Our target is an HxlR family transcriptional regulator from Bacteroidota: MKENFKENHPECREMILPVRDALDVISGKWKISILIAMSLGNKRFMELQNAIPNITPRMLSKELKELEMNQLVERKVYDSFPPVIEYERTAHAQSLEPLIEELRRWGEYHRLVITGTNIEHPVKELQD

We start from this 67-residue minibinder: PPSLDDVFDEVHDKLFRRLAREARENGADDATEADIQSAAWDAVYDFYMRTDGDNDEAFLELLRSLD

Backbone model:
Amino acid sequence: MKENFKENHPECREMILPVRDALDVISGKWKISILIAMSLGNKRFMELQNAIPNITPRMLSKELKELEMNQLVERKVYDSFPPVIEYERTAHAQSLEPLIEELRRWGEYHRLVITGTNIEHPVKELQD
Amino acid sequence: PPSLDDVFDEVHDKLFRRLAREARENGADDATEADIQSAAWDAVYDFYMRTDGDNDEAFLELLRSLD
Repeated sequence: MKENFKENHPECREMILPVRDALDVISGKWKISILIAMSLGNKRFMELQNAIPNITPRMLSKELKELEMNQLVERKVYDSFPPVIEYERTAHAQSLEPLIEELRRWGEYHRLVITGTNIEHPVKELQD
Repeated sequence: PPSLDDVFDEVHDKLFRRLAREARENGADDATEADIQSAAWDAVYDFYMRTDGDNDEAFLELLRSLD
């Protein structure tokens, strides 16, 4: 049936499964925004909370937990009193920067398309 | 009943007051209010990381224990 058809198409699985894995890690309203806020220099909980519109402390805590579990964020504790705690992107998370930039460019293009503004498709980024 | 966000804020307020008191008692007078606020939120985060998901009852018990 559908499952047998799906299992008999290895090329489809090879395209879909890695994309799904990426989406499982970065999807949602907040994860990409948190990573962008970190790339702009926000490292402390309050800095991140203030930098991201409408995120609550509970939502930020949940998202940071998931990002840390997926090895995208590292929590650093500095020896001081009170303790200084910073959240940093890992090297693994920094490898997402080209993807995030392409998402940004496509999002701008998409917005212009739905508002009726003509612009060149961002295919140029793929030729570099 | 208070929302989860209200409980988070109340727990944070109690942790902030405890950390501010400890900073004065340990002679850390150069700790800024922003440093203490951030440490208090991180303490809430750390507690949240140690629980297994549904935090309503756990946070209510933590709030009661902070008196």

Every structure and outcome here is a computed prediction, untested by experiment.

The first variant makes the binder substitutions A34→L + D42→I + D46→E, all in helix 2. The starting design cannot be placed reliably on the target, so we don't know what its residues touch. The result is a predicted loss. Placement stays uncertain, and we cannot single out one substitution as the cause.

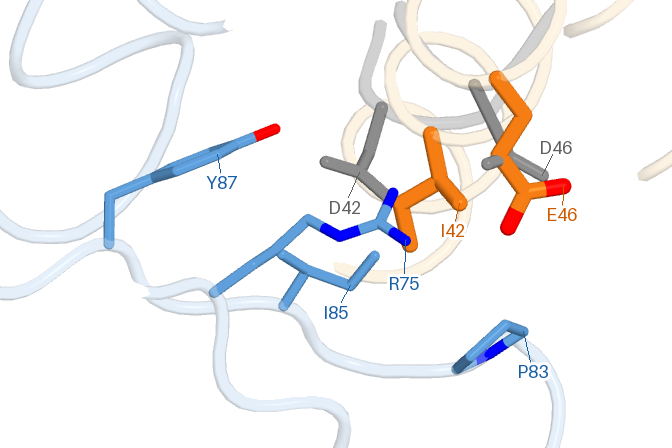
D42→I + D46→E with target R75, P83, I85 and Y87, showing old side chains in gray, new ones in orange and target residues in blue. Throughout, dashed lines are the polar contacts of just the one model drawn; a bond that most other predictions lack is treated as absent in the text.

Back on the starting design, D5→L trades a helix 1 acid, its partners unknown, for a hydrophobic side chain. This gives a predicted loss, with no dependable contacts to explain it.

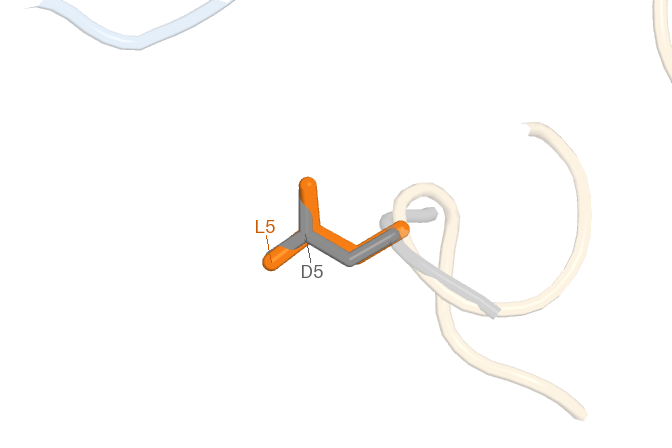
D5→L, with the old binder laid onto the new pose and no target residue close enough to draw.

D42→E lengthens a helix 2 acid by one carbon. The prediction is essentially unchanged, so we keep the starting design. This variant does settle into a defined position, where E42 forms a salt bridge with target R75, touches I85 and hydrogen-bonds to Y87. Plausible contacts alone, it seems, need not make a better design.

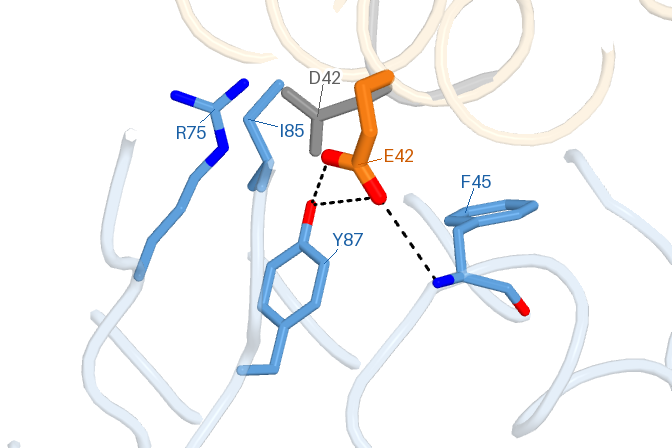
D42→E with target F45, R75, I85 and Y87.

Next, E22→F + A23→I + D42→I adds hydrophobic bulk to helices 1 and 2. We get a predicted loss, and the complex is too uncertain to tell us why.

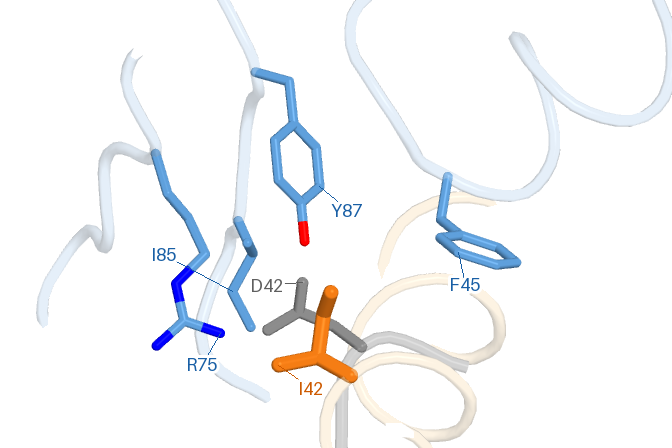
D42→I with target F45, R75, I85 and Y87.

What about reversing a charge in helix 2, with D46→R? There is no appreciable predicted change and no reliable placement. The starting design remains the current lead.

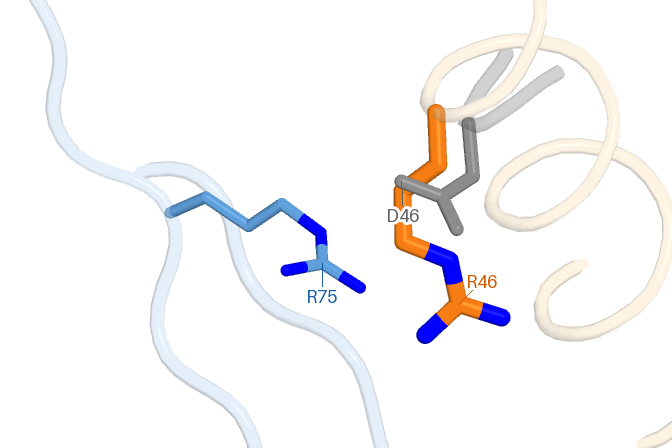
D46→R with target R75.

F8→N + D42→P + D46→L removes an aromatic ring from helix 1 and two acids from helix 2. A predicted loss follows. Proline may disrupt helix 2, but we have no trustworthy contacts and cannot separate the three effects.

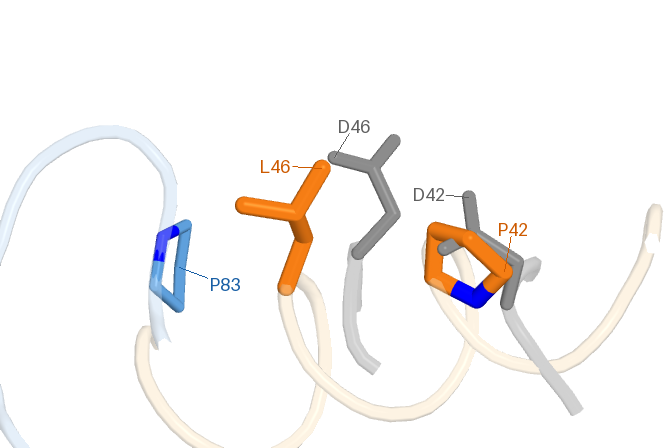
D42→P + D46→L with target P83, the old binder laid onto the new pose.

S38→N replaces a small hydroxyl in helix 2, its contacts unknown, with an amide. The predicted gain is large, and this becomes the current lead. The binder now has a defined position, with N38 lying against target R44 and M46 and hydrogen-bonding to the backbone of F45 and M46. An amide can both donate and accept hydrogen bonds, which probably lets it anchor the helix here.

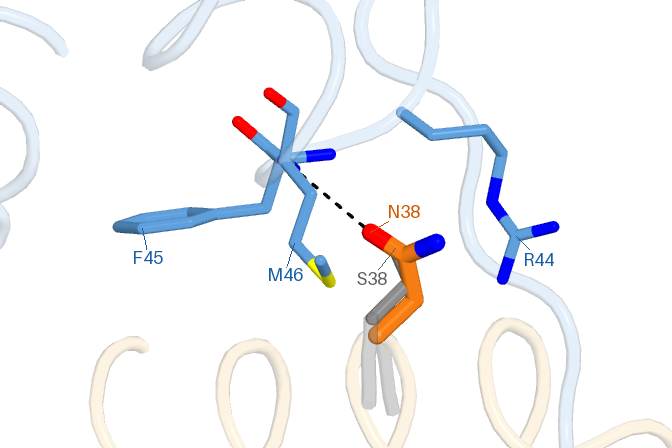
S38→N with target R44, F45 and M46.

With N38 carried forward, A23→L enlarges a helix 1 residue that rests against target F81. It comes out as a predicted loss. The leucine only grazes target F81 and P82, and farther along the helix, binder D5 leaves target T56 for R58. The extra bulk likely shifts the whole helix.

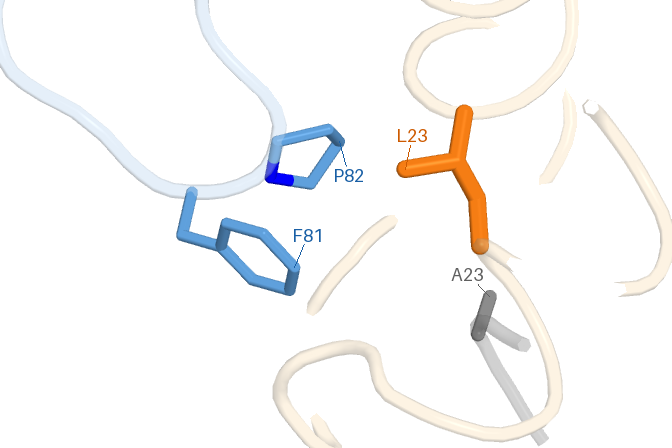
A23→L with target F81 and P82, the old binder laid onto the new pose.

M49→E puts an acid in helix 2 where methionine touches target K65 and E68. The outcome is a large predicted loss, and the binder's placement becomes unreliable. Glutamate could in principle pair with K65, but repulsion from E68 and the loss of nonpolar contact may outweigh that.

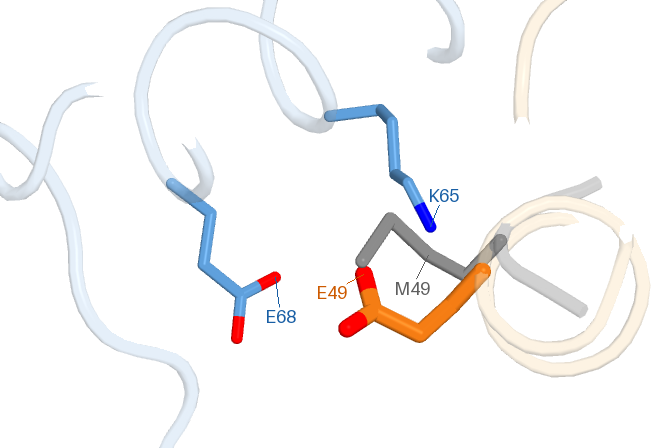
M49→E with target K65 and E68.

N38→Q adds a carbon to the side chain that bonds to the backbone of target F45 and M46. Here we see a large predicted loss, with no well-defined complex. The amide is still there, so its reach is probably what matters.

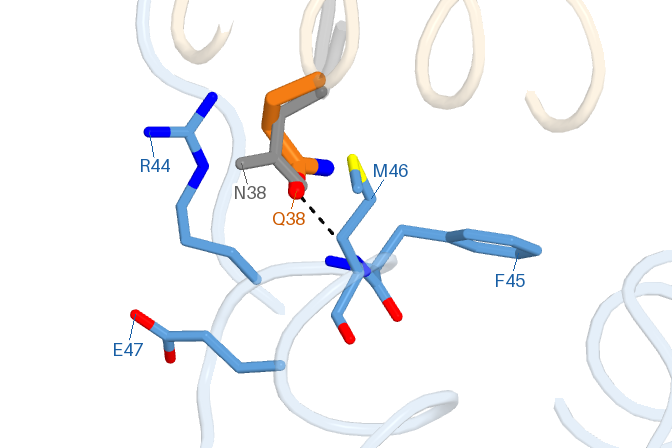
N38→Q with target R44, F45, M46 and E47.

N38→D keeps the length of that same backbone-binding side chain but makes it an acid. This too is a large predicted loss. D38 retains the hydrogen bond to target M46 and adds a salt bridge with R44, yet the bond to the F45 backbone disappears. Aspartate lacks the amide's donor group, and the new charge pair apparently cannot compensate.

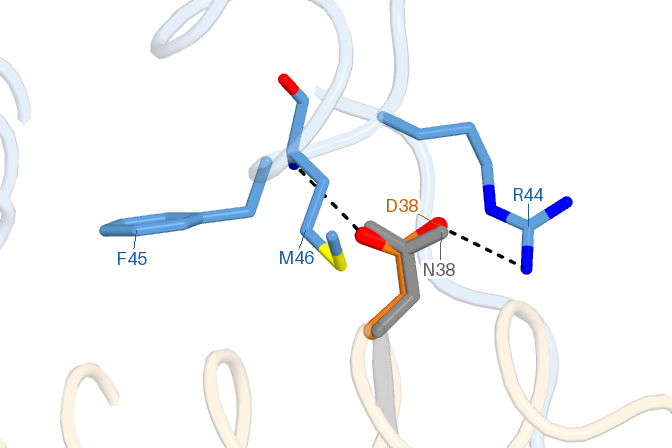
N38→D with target R44, F45 and M46.

L4→M alters a helix 1 residue that leans on target R58. It brings a predicted gain, so M4 joins N38 in the current lead. Methionine touches the same arginine, while a backbone hydrogen bond between binder Y48 and target K65 is lost. A flexible, unbranched chain may fit R58 better, though the contacts don't explain the gain.

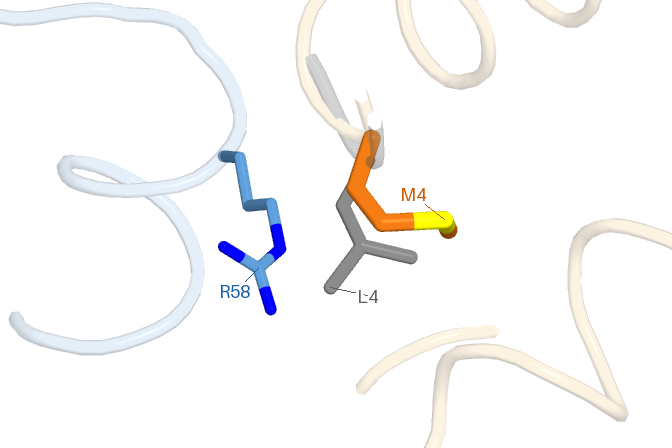
L4→M with target R58.

Now consider D5→N + N26→Q + W41→I. Binder D5 hydrogen-bonds to target T56, N26 brushes target F81, and W41, in helix 2, lies across target F45, M46 and P57. Together the substitutions produce a large predicted loss and leave the placement uncertain. Removing the tryptophan ring is a plausible cause, but this variant doesn't isolate it.

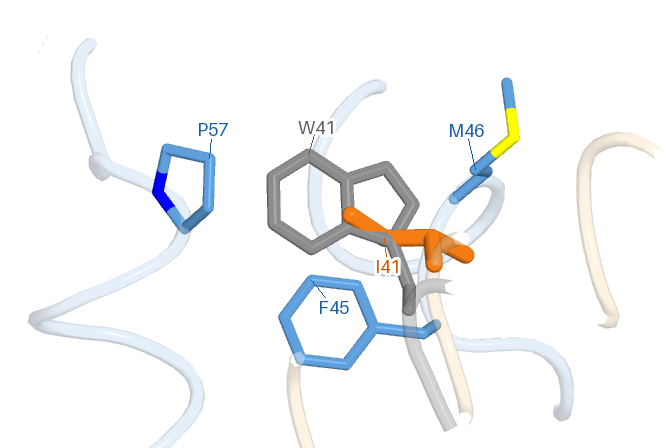
W41→I with target F45, M46 and P57.

W41→V changes only that contact with target F45, M46 and P57. Again the predicted loss is large, and the binder has no dependable position. Valine is probably too small to cover this hydrophobic patch, and it is also a poor helix former.

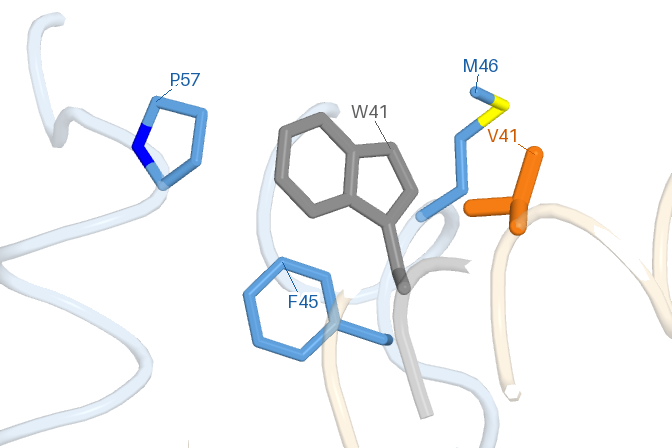
W41→V with target F45, M46 and P57.

D46→Q neutralizes an acid that, in the current lead, forms a salt bridge with target R75. The prediction stays about level, and the substitution is not kept. Q46 still touches R75, while binder D42 takes over the salt bridge, which may offset the contacts lost.

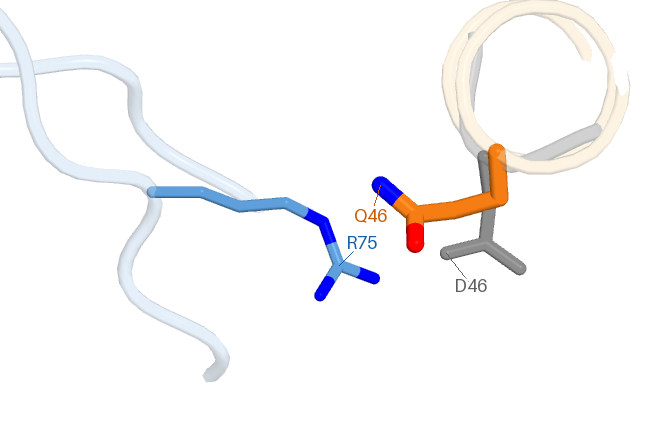
D46→Q with target R75.

N26→R + D46→L + M49→L changes the residues that respectively brush target F81, pair with R75 and rest against K65. The combination gives a predicted gain and becomes the current lead. R26 makes fuller contact with target F81, L46 meets target I85, and L49 stays against target K65. Elsewhere, binder L19 reaches F81, and binder D42 hydrogen-bonds to the I85 backbone while replacing binder D35 as the salt-bridge partner of target R44. Better coverage of F81 and I85 may explain the gain, but no single substitution can take the credit.

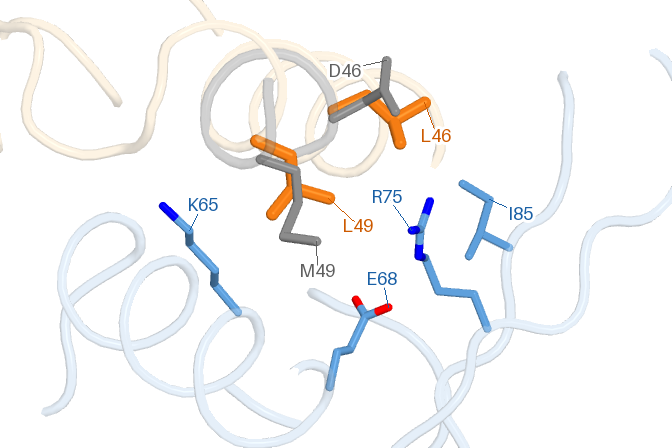
D46→L + M49→L with target K65, E68, R75 and I85.

That variant is the best overall, a large predicted gain over the start, and it carries L4→M + N26→R + S38→N + D46→L + M49→L.

Here is its sequence: PPSMDDVFDEVHDKLFRRLAREARERGADDATEADIQNAAWDAVYLFYLRTDGDNDEAFLELLRSLD

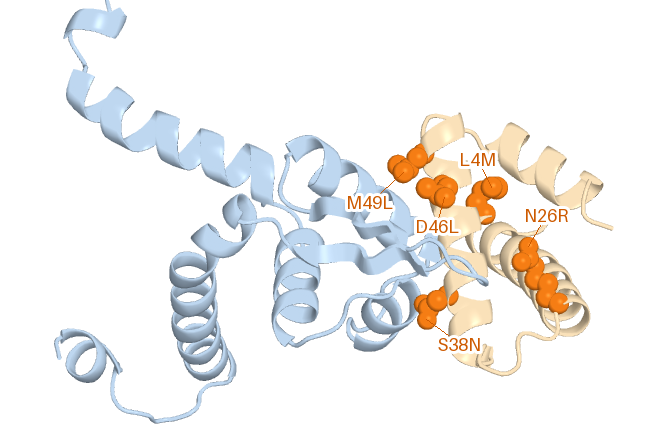
The whole final complex, with the target in pale blue, the binder in pale orange and side chains that differ from the start as orange spheres.

So what does this target want from a binder? Above all, the predictions favor two anchors in helix 2: asparagine at 38, bonding to the backbone of target F45 and M46, and tryptophan at 41, covering target F45, M46 and P57. Farther along, the best model has an acid at 42 between target R44 and Y87, and binder Y45 and Y48 against the target helix around S61 and K65. Position 49 appears to suit a nonpolar side chain, methionine or leucine, while 46 is more permissive and need not be acidic.

In helix 1, the predictions favor methionine over leucine at 4, which joins binder F8 against target R58. They also favor a small alanine at 23, with binder L19, E22 and R26 gathered around target F81.

What the predictions discourage is lengthening or charging the amide at 38, shrinking 41, putting an acid at 49, crowding 23, or trading the aspartate at 5 for leucine. On this surface, a close fit and well-placed hydrogen bonds appear to count for more than an extra salt bridge.